# Mutating a minibinder against a Bacteroidota transporter

The target was a transporter from Bacteroidota, possibly just one domain of it.

Target sequence: MKLAIVKIRQRIIILFLNSGFLIIHAQKLNPIQLDRPDQTETVCTVPKAYLQVENGFRLEHITKKENRYEFPSVLWKYGLTNTIELRFITELAKENEEVKIRPVSVGFKTQLIEERGIIPKTSLIAHVMVQINKNAQLFTPRFRFTFQNNLSKKASIGYNLGMEWNPENTIPTYIYTLTYGRSLNEYLGAYIETYGFYSQNKKADSRINGGLTYLMSSNFMIDLSSGFGLSKSSPKYFIALGVSFRTKLKRK

Starting binder sequence: DERLEKLAKELVELMEEIFEVVFKILEDDDDDDDDDDDFEEEYLKVLMKIINVLFKMFEEWMEEFE

This is the structural model for those sequences.
Amino acid sequence: MKLAIVKIRQRIIILFLNSGFLIIHAQKLNPIQLDRPDQTETVCTVPKAYLQVENGFRLEHITKKENRYEFPSVLWKYGLTNTIELRFITELAKENEEVKIRPVSVGFKTQLIEERGIIPKTSLIAHVMVQINKNAQLFTPRFRFTFQNNLSKKASIGYNLGMEWNPENTIPTYIYTLTYGRSLNEYLGAYIETYGFYSQNKKADSRINGGLTYLMSSNFMIDLSSGFGLSKSSPKYFIALGVSFRTKLKRK
Amino acid sequence: DERLEKLAKELVELMEEIFEVVFKILEDDDDDDDDDDDFEEEYLKVLMKIINVLFKMFEEWMEEFE
């Protein structure tokens, strides 16, 4: 039995407990905030009773003869409370002239820790991916802890750590992201990001990207992004466009 | 790893459990009902179980590095 492992677990649990859960009370509405277009999921949740839809369209160049299109990829969000967001992901993809419906994902995002000094704002995202079109349904989990530190009123660092499983095997993929984001003005934002995927017995897949966001109105945002792989196992490059909006659903 | 697979199955079961609580919260959509506090407390209990499983998954990953 390794004593160091017990100490690490105890320290993680104690740190989590001492950080406390902060329940954010209802506040005046901020402009729409997206998880698109970067790979770093944000620490923010959709306001209570709001439906938010983030639509993405992506062209990915994998090899000289292999392109992949996501048209569309849709993230549906509903604010269950001001700190709990329900999530549903649907995606239609085209690869090698064949159109496929990707497995759907159902999950949530919940706020855990508010930012305090060097302690980042922290949230948890968890999904279950449901595989359709097999003789038996397969349910595979994935999760991310999301973090954000504000460097100033106009600049922040976001980062994620997480895991996901491939439904075809039991080997998990570990995920990291790191993003520097900056507000250029009250309508325009920019970011640069590195992210990667690591699995046992596979070479690391590291990538870099950047993009722009434009706030069309308090409830409507568009985005444009592009990136490329940093390793031989990565896709060559991608370009993506997004259109996102939110609306309050009537409570009856 | 056999232990990680067991933890992944446990996580899926806890996800089902937390969504059962979510449905209770959604069905109880009366804003002035004190019963909502019971479902939110149930949500937090299941959430803490989920977080505990996630920490165990990270511990298993760290053991692969010794």

All structures and binding effects here were computed, and would need experiments to confirm them.

## The hydrophobic faces of the two helices

The first candidate mutated the binder's leucine 11 to methionine, methionine 15 to arginine, valine 22 to threonine and leucine 26 to arginine. It scored far below the starting design and had no reliable pose. These helix 1 residues had covered nonpolar target surface, including Pro141, Phe108, Val128 and Leu80. Putting charge there was probably costly, though no single mutation could be blamed.

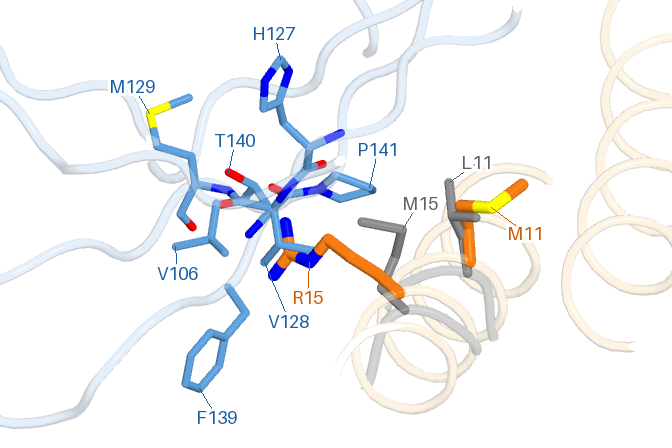
Methionine 15 to arginine and leucine 11 to methionine, overlaid on the earlier pose near target Val128 and Pro141, with old side chains gray, new ones orange and target residues blue. Dashes in these pictures mark polar contacts in a single prediction; the discussion ignores those that don't recur across predictions.

Tyrosine 43 to phenylalanine, alone, was predicted to be very harmful. On helix 2, the tyrosine had rested against target Ile84. The mutation removed only a hydroxyl, yet the binder could no longer be placed with confidence, which that contact did not explain.

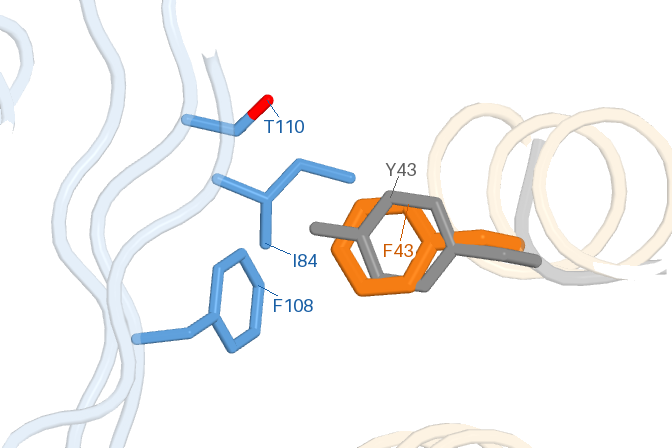
Tyrosine 43 to phenylalanine, with target Ile84, Phe108 and Thr110.

The next candidate combined methionine 15 to valine, aspartate 29 to glutamate, leucine 47 to glutamine and tryptophan 61 to lysine. It was predicted to diminish binding sharply, and its pose was uncertain. Binder Met15 and Leu47 had both met target Phe108, and Trp61 had covered Tyr174, while loop residue Asp29 only grazed the target. Shorter or more polar replacements plausibly weakened the packing.

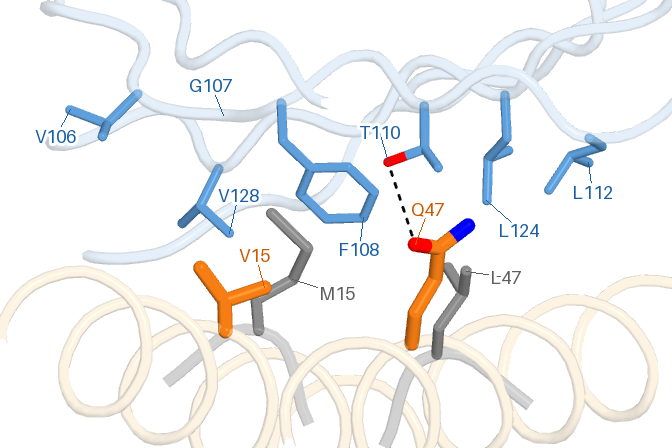
Methionine 15 to valine and leucine 47 to glutamine, with target Phe108, Thr110 and Val128.

## Helix 2 and the ends of the binder

Glutamate 59 to arginine scored far below the working design, which was still the starting sequence. Neither side chain at this helix 2 position made a lasting contact with the target, so the contacts offered no explanation.

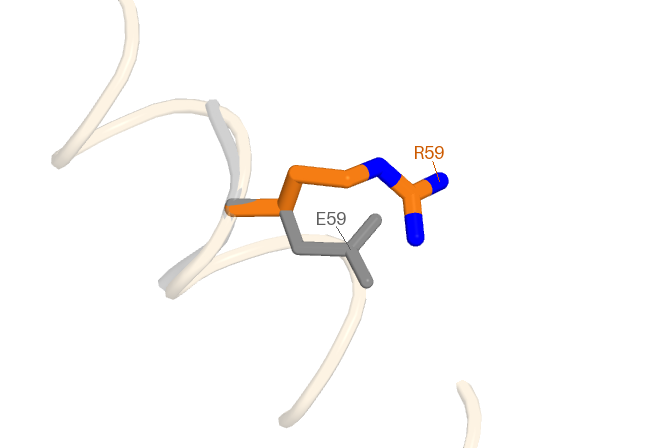
Glutamate 59 to arginine, with the old binder overlaid on the new pose and no target residue near enough to draw.

Glutamate 5 to serine, methionine 15 to tyrosine, tryptophan 61 to tyrosine and glutamate 66 to asparagine were together predicted to be very harmful. No dependable pose emerged. Binder Glu5 and Glu66 had offered little contact, making the other two mutations likelier suspects. Met15 had fitted among target Phe108, Ala126, His127 and Val128, where a rigid ring might sit poorly.

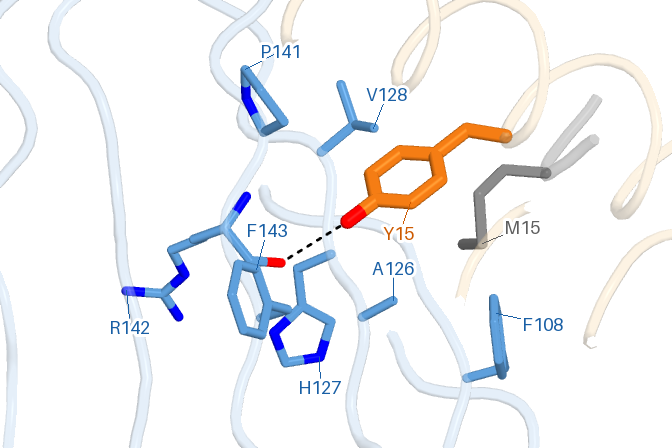
Methionine 15 to tyrosine, with target Phe108, Ala126, His127 and Val128.

Another candidate carried tyrosine 43 to phenylalanine, lysine 45 to glutamate, leucine 47 to valine and glutamate 59 to proline. It scored about level with the working design and was not kept. In a shifted pose, binder Phe43 reached target Phe108 and Thr110 as well as Ile84, and Val47 kept the leucine's partners. Positions 45 and 59 stayed out of steady contact. The effect of Phe43 therefore seemed to depend on its context.

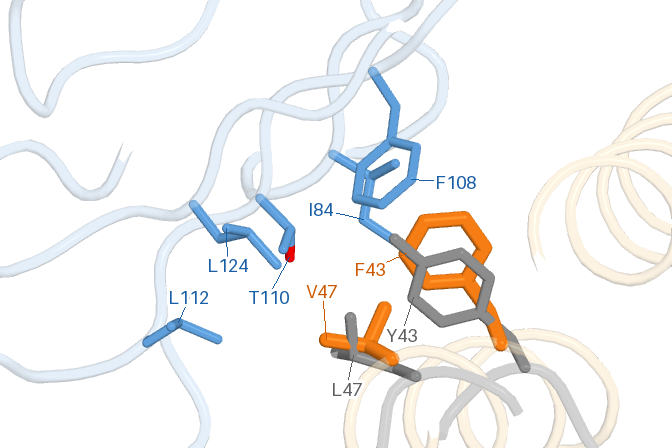
Leucine 47 to valine and tyrosine 43 to phenylalanine, with target Ile84, Phe108 and Thr110.

By itself, leucine 47 to valine was predicted to diminish binding. The shorter side chain only brushed target Phe108 and Thr110, and binder Leu54 and Phe58 lost their respective contacts with Leu124 and Phe143. New contacts, including a salt bridge from binder Asp29 to target Lys48, apparently did not compensate. Valine may have needed the previous candidate's shifted pose to pack well.

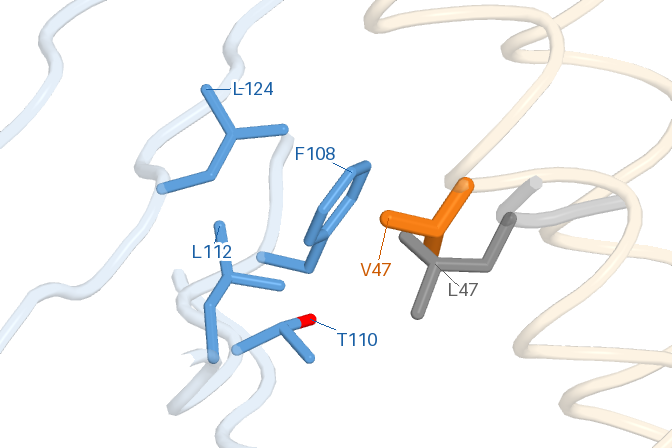
Leucine 47 to valine, with target Phe108, Thr110, Leu112 and Leu124.

## Around target Pro141, Trp165 and Tyr174

Lysine 9 to glutamine, valine 12 to threonine, tryptophan 61 to phenylalanine and glutamate 66 to glutamine scored far below the working design. The pose moved, and binder Thr12 scarcely reached target Phe139 and Pro141, where valine had packed. Phe61 kept Tyr174 and added Tyr198, while positions 9 and 66 had no steady partners. A hydroxyl on the nonpolar patch at position 12 was one plausible cause.

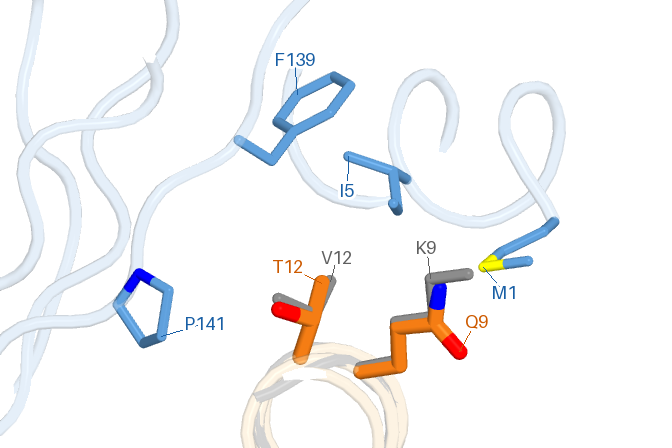
Valine 12 to threonine and lysine 9 to glutamine, with the old binder overlaid on the new pose and target Phe139 and Pro141 shown.

A large loss of binding was predicted for glutamate 5 to glutamine, alanine 8 to valine, valine 12 to alanine and isoleucine 51 to alanine. The pose was unreliable. The two new alanines removed carbon that had covered target Phe139, Pro141 and Leu112. Valine's branching might also have fitted badly where binder Ala8 had met Pro141 and Trp165.

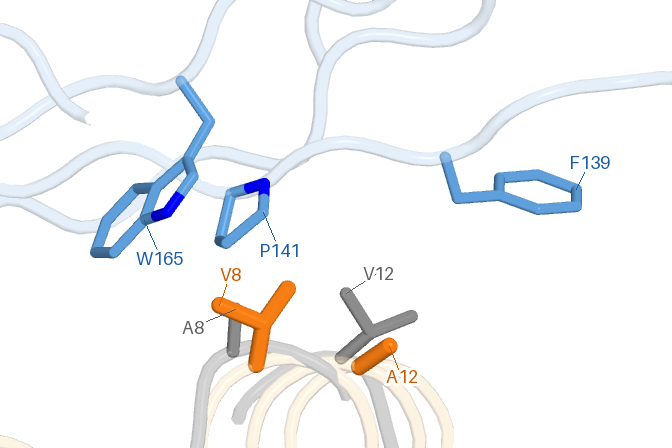
Alanine 8 to valine and valine 12 to alanine, overlaid on the earlier pose beside target Phe139, Pro141 and Trp165.

Glutamate 63 to lysine was predicted to be harmless but no improvement, and was left behind. Neither residue engaged the target steadily, consistent with an exposed helix 2 position. Binder Trp61 gained a contact with target Met163, to no evident benefit.

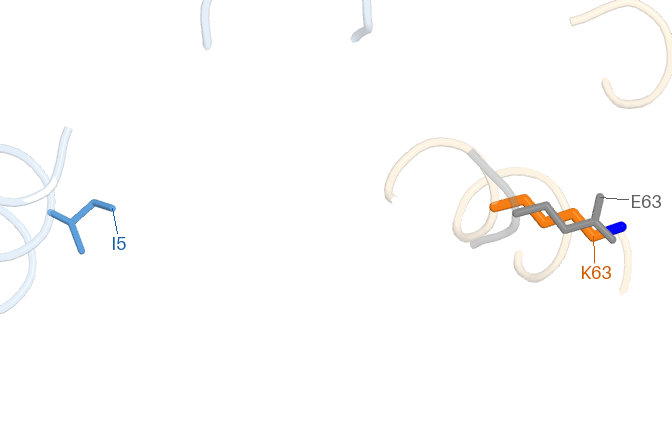
Glutamate 63 to lysine, with target Ile5.

The following candidate mutated leucine 26 to methionine, methionine 57 to isoleucine, phenylalanine 58 to arginine and glutamate 64 to aspartate. It scored far below the working design. Binder Ile57 retained target Met163 and Trp165, but Met26 only skimmed Leu80 and position 64 remained marginal. Arg58 lost the phenylalanine's packing against Phe143 and Phe145, making this trade of a ring for a charge the likeliest cause.

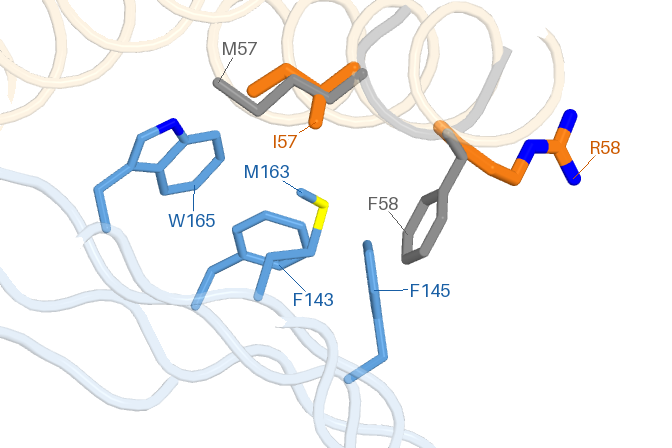
Methionine 57 to isoleucine and phenylalanine 58 to arginine, with target Phe143, Phe145, Met163 and Trp165.

## Along the target's strands, from Leu80 to Tyr174

Valine 22 to leucine was predicted to boost binding, and this candidate became the working design. In the middle of helix 1, the leucine kept valine's contacts with target Leu80 and Leu86 and extended to Phe108. Its extra reach probably filled space between these hydrophobic residues, and leucine also generally suits helices better than valine.

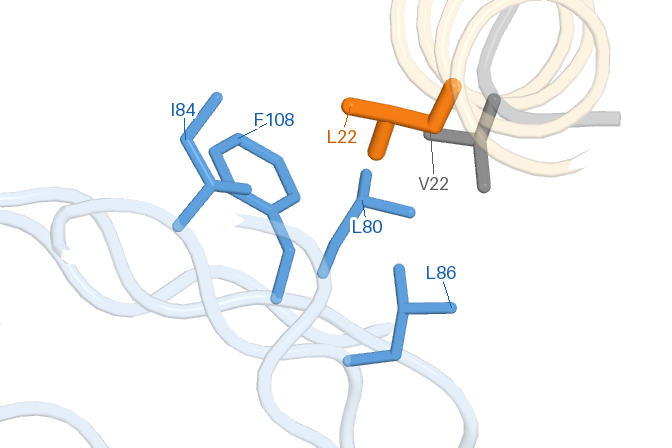
Valine 22 to leucine, with target Leu80, Ile84, Leu86 and Phe108.

On that background came glutamate 5 to arginine, alanine 8 to methionine, tyrosine 43 to phenylalanine and leucine 54 to methionine. The set was predicted to be helpful, and all four were carried forward. Binder Arg5 kept a hydrogen bond to target Thr170 but not the glutamate's packing there, while Met8 added Thr170 to its contacts with Pro141 and Trp165. Phe43 exchanged a hydrogen bond that tyrosine had made to Thr110 in the Leu22 design for packing on Thr110 and Phe108. Met54 retained Leu124, Phe143 and Phe145. Broader packing may have explained the gain, but no mutation could be credited alone.

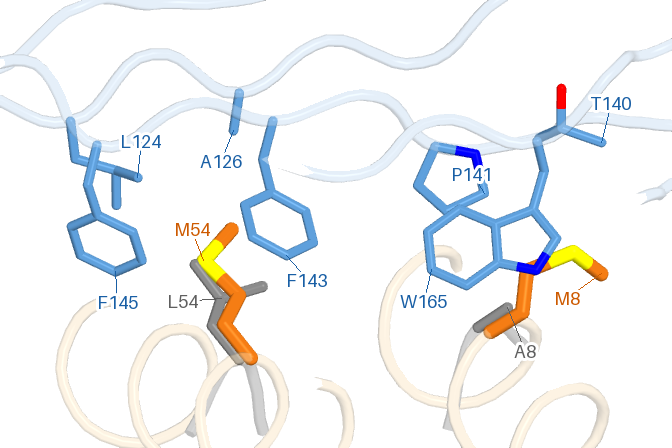
Leucine 54 to methionine and alanine 8 to methionine, with target Leu124, Pro141, Phe143, Phe145 and Trp165.

Tryptophan 61 to phenylalanine scored about the same as the new working design and was not adopted. Both rings lay against target Tyr174, suggesting that the smaller one sufficed here.

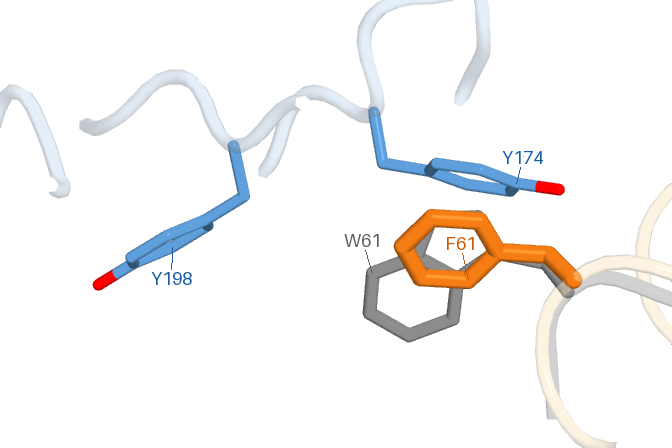
Tryptophan 61 to phenylalanine, with target Tyr174 and Tyr198.

Methionine 15 to leucine, phenylalanine 19 to leucine, leucine 26 to arginine and aspartate 30 to glycine together scored below the working design. Binder Leu15 gained target Pro141 but lost Phe108 and His127, and Ile51 lost Leu112 and Leu124. Leu19 kept Val106 and Gly107, Arg26 lay along Tyr78 and Leu80, and position 30 in the loop stayed uninvolved. The lost packing may have outweighed the gains.

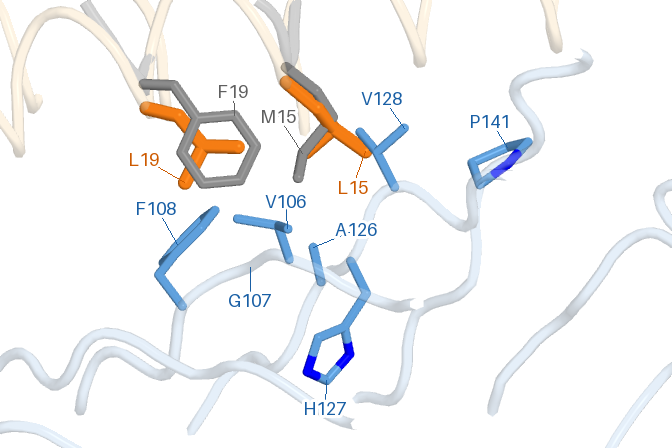
Methionine 15 to leucine and phenylalanine 19 to leucine, with target Val106, Phe108, His127 and Pro141.

## The whole interface

The best design overall combined Leu22 with Arg5, Met8, Phe43 and Met54. It scored far above the start and had a confidently predicted interface.

Final binder sequence: DERLRKLMKELVELMEEIFEVLFKILEDDDDDDDDDDDFEEEFLKVLMKIINVMFKMFEEWMEEFE

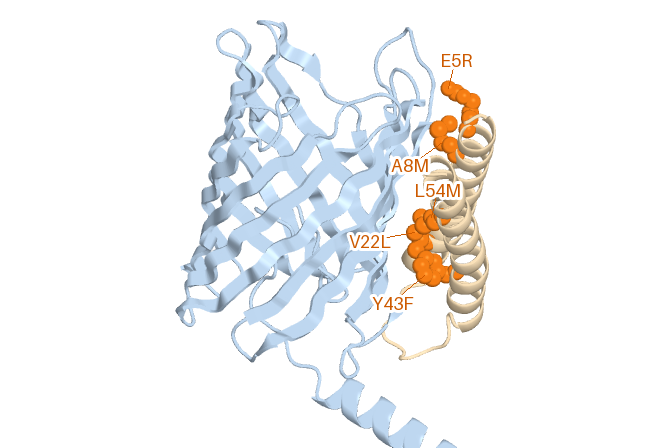
The final complex, with the target pale blue, the binder pale orange and side chains that differ from the start as orange spheres.

The predictions favored two helices laying hydrophobic side chains across the target's strands. On helix 1, Met8, Leu11 and Val12 surrounded target Pro141, Phe19 covered Val106, and Met15, Ile18 and Leu22 converged on Phe108. Leucine at 22 was the only gain isolated to one mutation. Every candidate replacing Met15 fared worse, though each had other mutations too.

On helix 2, the models favored leucine's reach at 47, nonpolar bulk at 51, 54 and 57, and aromatic rings at 58 and 61, facing the target surface from Phe108 and Leu112 to Phe143, Trp165 and Tyr174. Phenylalanine at 43 was tolerated only alongside other mutations. Polar contacts stayed at the rim: binder Arg5 with target Thr170, Glu64 with Gln200, and the loop's Asp29 and Asp31 with Lys250.

The predictions argued against shortening the packing residues or putting polar or charged groups on the hydrophobic face. Even positions away from the interface called for care, since charge reversal was neutral at 63 but predicted to be very harmful at 59.